The target is a thiamine phosphate synthase/TenI domain-containing protein from Sphingomonas.

Target sequence: MRRRQTAPKQWLIIRCAADREGLAAARRLPTGSGVLLLASLPSTEMRRLRSRRLIIVQEQRRTATRVHDLRELRRALLDGTPLIFLSPFYSTATHPGWKPIPRMRAAALARLSKRKLFALGGMDVRKFARIRPLGFQGWAGISAFRT

Starting binder: SGFDADGFVAYLKTLNEEERKAALLDFFRWNVDASGGSEAAYDLLEEVFDAIEDGDWDRVFDVILDHFNN

This is the structural model for those sequences.
Amino acid sequence: MRRRQTAPKQWLIIRCAADREGLAAARRLPTGSGVLLLASLPSTEMRRLRSRRLIIVQEQRRTATRVHDLRELRRALLDGTPLIFLSPFYSTATHPGWKPIPRMRAAALARLSKRKLFALGGMDVRKFARIRPLGFQGWAGISAFRT
Amino acid sequence: SGFDADGFVAYLKTLNEEERKAALLDFFRWNVDASGGSEAAYDLLEEVFDAIEDGDWDRVFDVILDHFNN
């Protein structure tokens, strides 16, 4: 019998230990939500996150990575990386000139990854609902989780 | 090589735009898998996406034919 643990559908990005808004947002996450760490955290903060039963993953090759184009996706797939975050999906306040990824391109990337992709960049739950039919597993955000 | 690129392009030309896109998505998955995820297969996909996003279907066809026939 194969036990299967489904990856979280939503992921909070914490950029570093100084990311006070990210750490505060993590305290409000439901049990079983994902947290993607872009840098190491002090052991005290790690213990706090673990006590909330969050799924905590640090970005590193073969574990979890952000990809921005087809070449990076190819590398991640060849590496067998189980968690792949495709960015940027939508424009953000910091990059207002970014255009949404074309829907056919997003669909192709999801199919090539065998539906293992998470959407990142300007995402929230409403925007994810619009692209979920393309085959994305879930989404990740920075500002969407902040108050 | 064994892949009939001329036949595939002729088939695409019988389809409307949405049908072409669906056929191409299936083709890209197959071509990437068949090549073991080769750089060349990804390069083809990138070139075709650029052409589709420009609305240039003649370039889509030419890129596919060139990839497999030249």

Every structure and outcome here is a computational prediction, and none has been tested by experiment.

The first candidate is p.Leu24Arg/p.Glu46Val. The binder's Leu24, in helix 2, rests on target Met104, while Glu46, in helix 3, lies against target Leu70 and forms a salt bridge with Arg105. When both mutations are applied, contact with the target should weaken sharply. No reliable bound arrangement emerges. Putting a charge on a hydrophobic contact and removing a salt bridge could each be responsible.

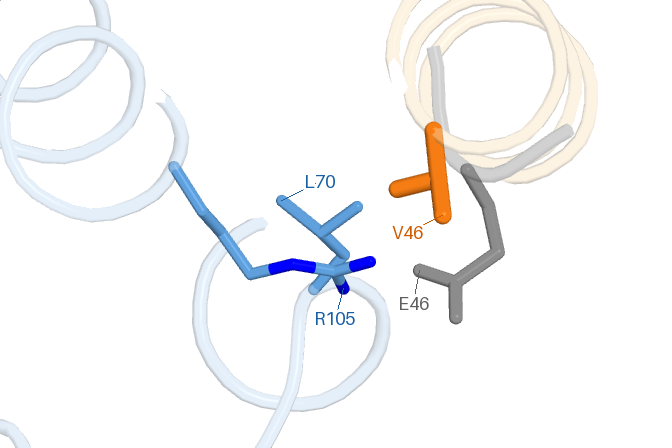
p.Glu46Val is overlaid on the earlier pose, with the old side chain gray, the new one orange, and target Leu70 and Arg105 blue. Only one of the repeated predictions is pictured each time, with dashes for its possible hydrogen bonds; only those that persist from model to model count as bonds in the text.

In p.Leu45Tyr/p.Glu53Asp, both mutations fall in binder helix 3. Leu45 touches target Leu70 and Leu112, and Glu53 leans on target Pro102 while pairing with Arg105. Were the binder to take on these mutations, the predicted result would be a large loss of binding. Its placement becomes uncertain. Tyrosine may be too bulky beside the leucines, or aspartate too short to reach the arginine.

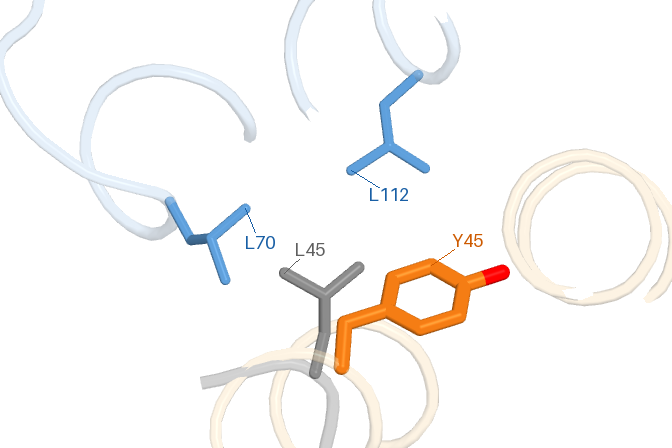
p.Leu45Tyr is shown with target Leu70 and Leu112.

The single mutation p.Phe49Tyr alters a helix 3 ring that contacts target Leu70, Met104, Arg105 and Ala108. Carrying it, the binder is, relative to the starting design, severely impaired in predicted binding. There is no trustworthy complex to inspect, but the only addition is a hydroxyl, so I suspect this largely nonpolar spot resists extra length or polarity.

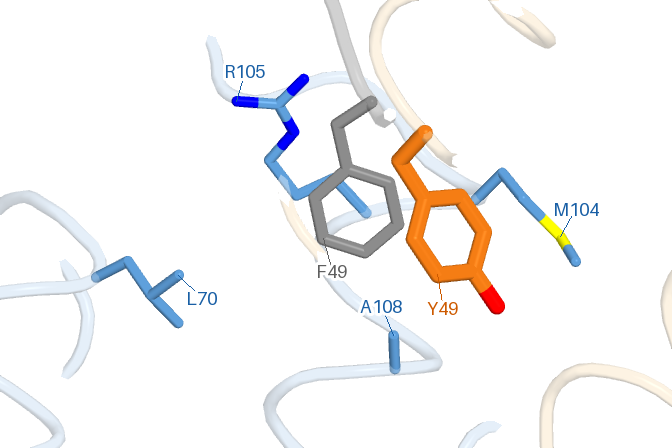
p.Phe49Tyr appears among target Leu70, Met104, Arg105 and Ala108.

Next, p.Glu53Phe replaces only the glutamate that meets target Pro102 and Arg105. If it is applied, binding is expected to drop steeply. The binder finds no convincing position on the target. A phenyl ring could in principle stack on proline or arginine, but it seems a poor substitute for the negative charge.

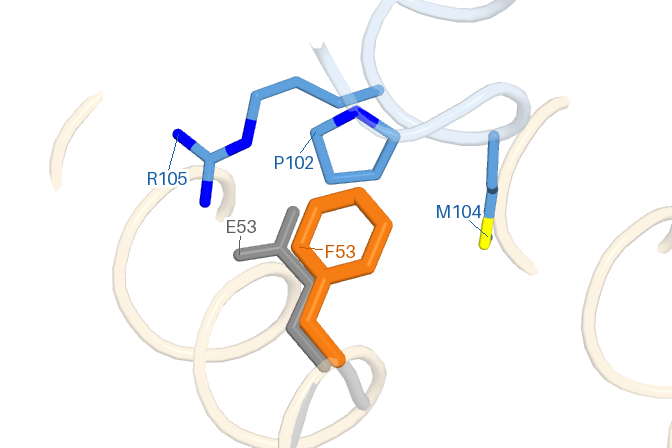
p.Glu53Phe is overlaid on the earlier pose beside target Pro102, Met104 and Arg105.

With p.Leu45Ile/p.Asp50Asn, helix 3 changes at the leucine touching target Leu70 and Leu112 and at an aspartate salt-bridged to target Arg105. If I had to sum up the predicted binding in a word, it would be better. Ile45 keeps both leucine contacts, Asn50 hydrogen-bonds to Arg105, and the binder's Glu53 now also lies against that arginine. Isoleucine may fit more snugly, or a neutral amide may ease repulsion between the acids gathered there; the two effects cannot be separated. This becomes the best design so far, and both mutations carry forward.

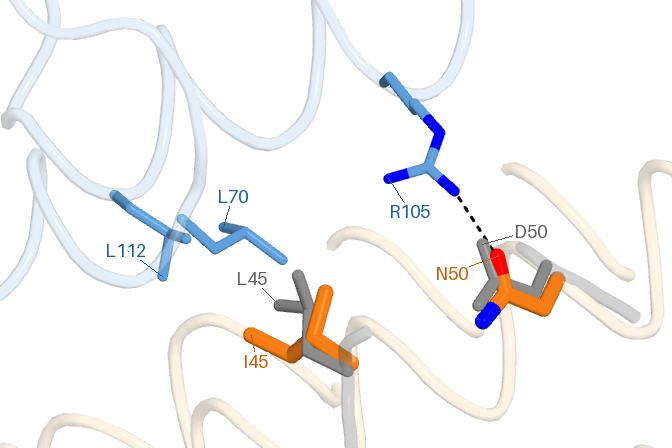
p.Leu45Ile/p.Asp50Asn is shown with target Leu70, Arg105 and Leu112.

On that background comes p.Tyr42Glu/p.Glu53His. Tyr42, in binder helix 3, covers target Leu70 and Arg74, and Glu53 pairs with target Arg105. Carrying these mutations, the binder is predicted to bind far worse than the best design so far. The complex is too uncertain to read, though giving up an aromatic contact and a salt bridge together is a plausible cause.

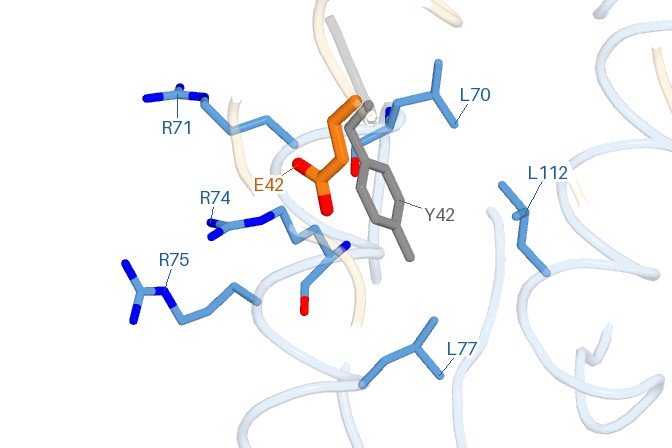
p.Tyr42Glu is overlaid on the earlier pose near target residues including Leu70, Arg74 and Leu77.

The candidate p.Leu25Phe/p.Glu53Arg changes the same glutamate along with a helix 2 leucine nestled against target Met104, Ala107, Ala108 and Arg111. When it is applied, the hold on the target should weaken greatly. No dependable binding mode remains. Arginine at 53 would probably repel target Arg105, and phenylalanine may overfill the space over the two alanines.

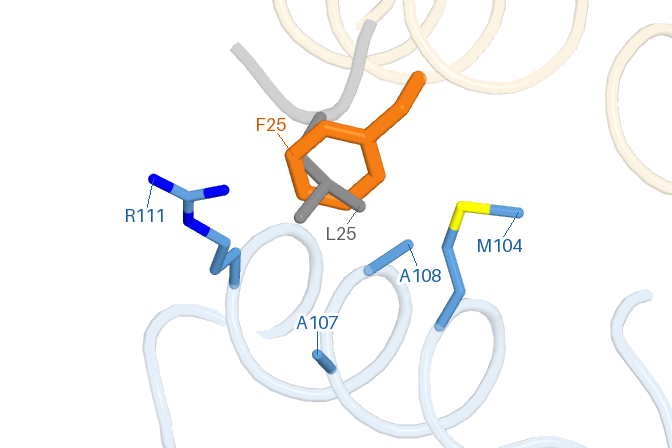
p.Leu25Phe appears with target Met104, Ala107, Ala108 and Arg111.

In p.Tyr42Phe/p.Phe49Tyr, a hydroxyl leaves the ring on target Leu70 and Arg74, and one joins the ring on target Met104, Arg105 and Ala108. Were the binder to take on this exchange, the result would be a loss of modelled binding. Both rings keep their partners, but in binder helix 2, Leu24 and Leu25 come off target Met104, and Arg29 replaces Leu25 against target Arg111. Tyr49 may be nudging that helix aside, which would fit its poor showing alone, although Phe42 could contribute.

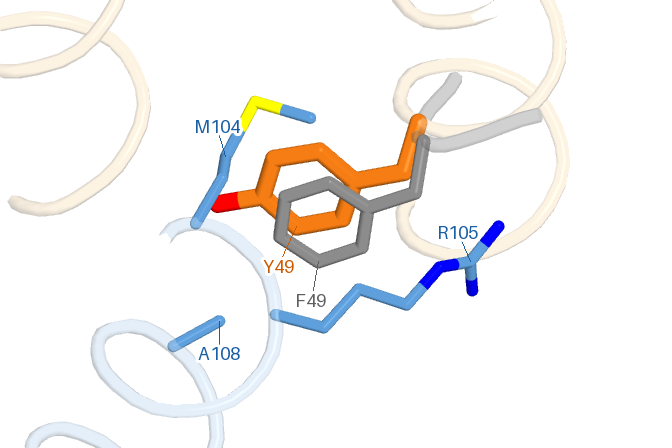
p.Phe49Tyr is shown against target Met104, Arg105 and Ala108.

The mutation p.Ile45His puts an imidazole where the binder's isoleucine meets target Leu70 and Leu112. Carrying it, the binder is, next to the best design so far, impaired in computed binding. His45 only grazes Leu70 and no longer reaches Leu112, and binder Glu53 loses its close packing with target Arg105. A flat, polar ring is probably a poor match for two aliphatic side chains.

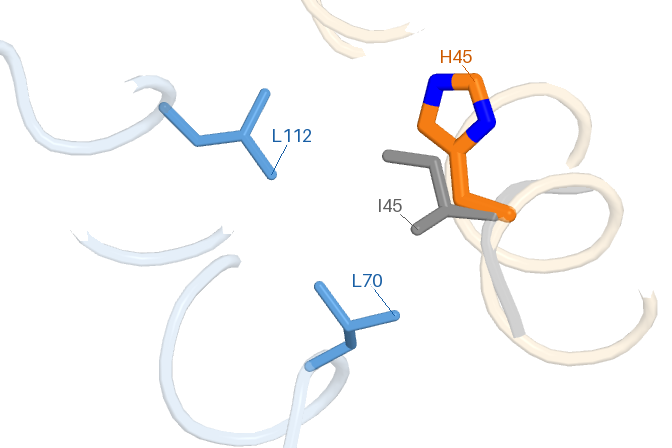
p.Ile45His appears beside target Leu70 and Leu112.

In binder helix 2, p.Lys21Tyr/p.Asp26Gln replaces a lysine lying on target Met104 and an aspartate salt-bridged to target Arg111. If the pair is applied, predicted binding stays roughly flat. Tyr21 takes over the methionine contact and Gln26 just brushes Arg111, while binder Ile52 and Glu53 stop packing against target Met104 and Arg105, respectively. Either this salt bridge matters little or the tyrosine offsets its loss. Neither mutation is kept.

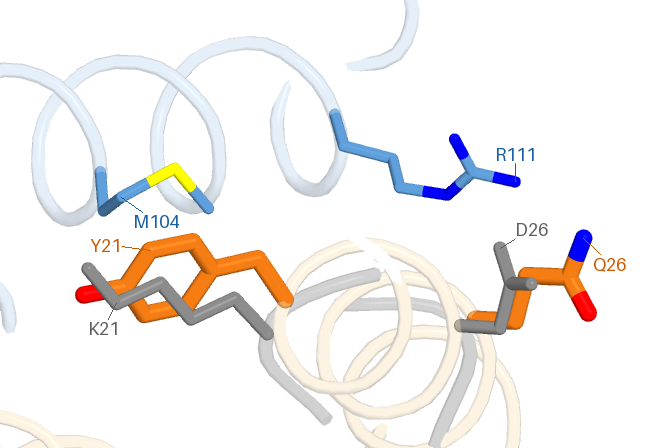
p.Lys21Tyr/p.Asp26Gln is shown with target Met104 and Arg111.

Then comes p.Ala22Asp/p.Glu53Trp. Ala22, in helix 2, hardly reaches target Arg111, whereas Glu53 holds its salt bridge to target Arg105. In a word, the prediction is worse, and by a wide margin. The binder cannot be placed with any certainty, as with every other replacement of Glu53. That points to the lost glutamate, without clearing Asp22.

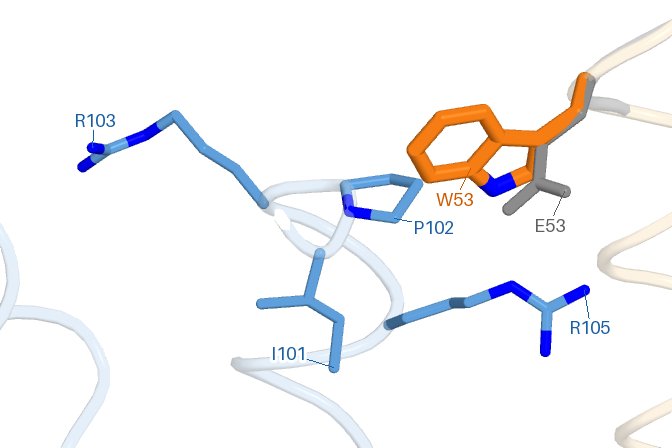
p.Glu53Trp is overlaid on the earlier pose by target Ile101, Pro102, Arg103 and Arg105.

The mutation p.Phe28Asp removes a helix 2 ring that only skims target Met104, Ala108 and Leu112. Carrying it, the binder is expected to bind much worse than the best design so far. No credible complex results, and such light contacts hardly explain the size of the loss. The ring may support the binder's own core, or a charge may be costly to bury beside this hydrophobic patch.

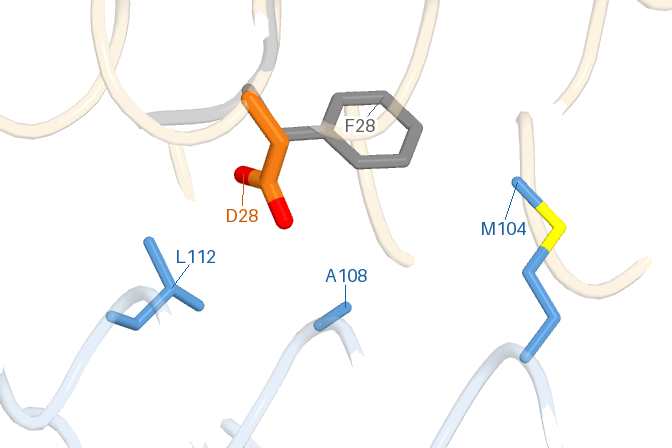
p.Phe28Asp is overlaid on the earlier pose near target Met104, Ala108 and Leu112.

Further along helix 2 is p.Arg29Gln/p.Asn31Ala. Arg29 sits near another positive charge, target Lys114, and Asn31 has no consistent partner on the target. When these mutations are applied, contact with the target should strengthen. Gln29 lightly touches target Arg111, Leu112 and Lys114, while Ala31 stays out of the interface. Relief of charge repulsion is a likely reason, though alanine may also steady the helix. Both mutations join the best design so far.

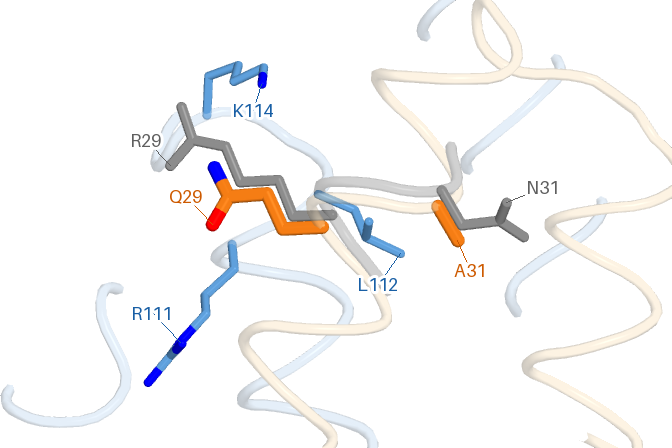
p.Arg29Gln/p.Asn31Ala appears with target Arg111, Leu112 and Lys114.

Back in helix 3, p.Glu46Tyr replaces the glutamate that rests on target Leu70 and pairs with Arg105. Were the binder to take it on, the computed result would be a heavy loss of binding. The binder docks differently, with Tyr46 against target Met104, Ala107, Ala108 and Arg111. Together with the earlier candidate containing Val46, this suggests that the glutamate helps fix the binder's orientation.

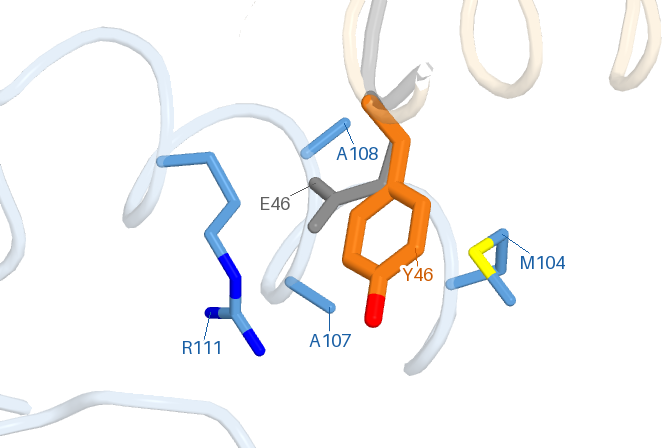
p.Glu46Tyr is shown with the two binders superimposed, beside target Met104, Ala107, Ala108 and Arg111.

With p.Phe49Leu, an aliphatic side chain replaces the ring on target Met104, Arg105 and Ala108. Carrying it, the binder is, compared with the best design so far, improved in predicted binding. Leu49 keeps those partners. In binder helix 2, Phe28 settles onto target Met104 and Ala108, and Gln29 takes over from Leu25 against target Arg111. The smaller residue probably makes room for Phe28, which would also fit the trouble with the larger tyrosine. The mutation is kept.

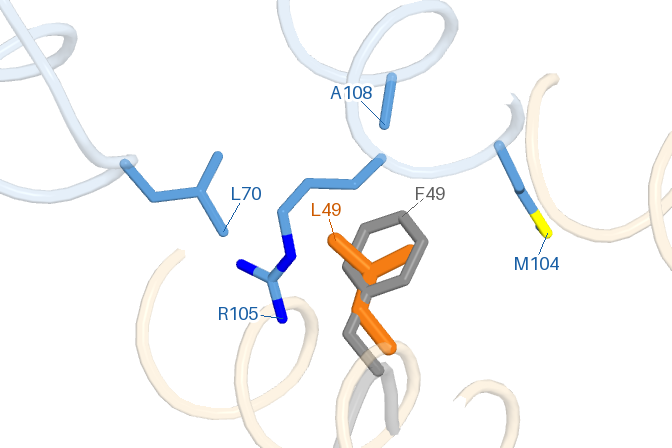
p.Phe49Leu appears among target Leu70, Met104, Arg105 and Ala108.

The mutation p.Ala10Ser falls in binder helix 1, where the alanine makes no lasting contact with the target. If it is applied, binding is expected to stay about level. Ser10 makes none either, which presumably explains the indifference, and it is not carried forward.

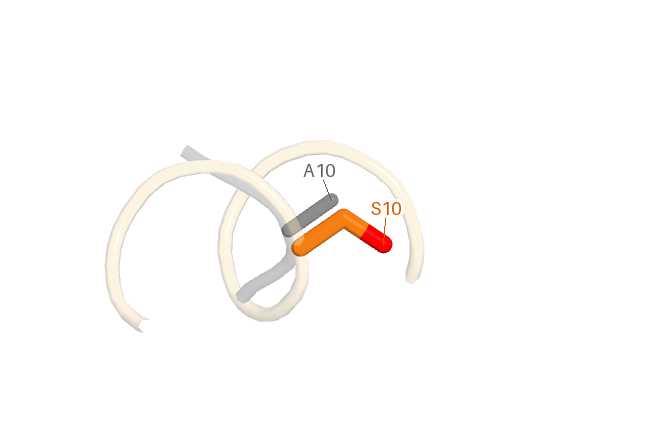
p.Ala10Ser is shown with no target residue near enough to draw.

The best design overall carries p.Arg29Gln/p.Asn31Ala/p.Leu45Ile/p.Phe49Leu/p.Asp50Asn. It is predicted to bind far better than the starting design, and its interface is modelled with confidence.

Final binder: SGFDADGFVAYLKTLNEEERKAALLDFFQWAVDASGGSEAAYDLIEEVLNAIEDGDWDRVFDVILDHFNN

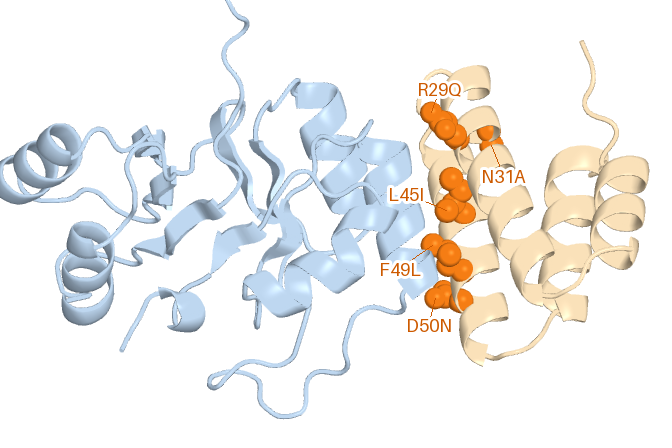
The whole final complex has the target in pale blue and the binder in pale orange, with side chains that differ from the start as orange spheres.

For this target, the predictions favor two binder helices that cover the hydrophobic surface of Leu70, Met104, Ala107, Ala108 and Leu112 while complementing the basic residues around it. At the centre, they prefer medium aliphatic side chains at binder positions 45 and 49, supported by Leu24, Leu25, Phe28, Val32 and Ile52, with an aromatic ring at 42 over target Leu70 and Arg74. Target Arg105 is best served by glutamates at binder positions 46 and 53, while a neutral hydrogen-bonding residue suffices at 50. Near target Arg111 and Lys114, an uncharged residue at binder position 29 appears preferable, at least alongside Ala31, and the salt bridge from binder Asp26 may be dispensable.

The predictions argue against replacing either of those glutamates, putting polar rings at 45 or 49, or introducing charge at nonpolar binder positions, even one such as 28 whose contact with the target can look slight.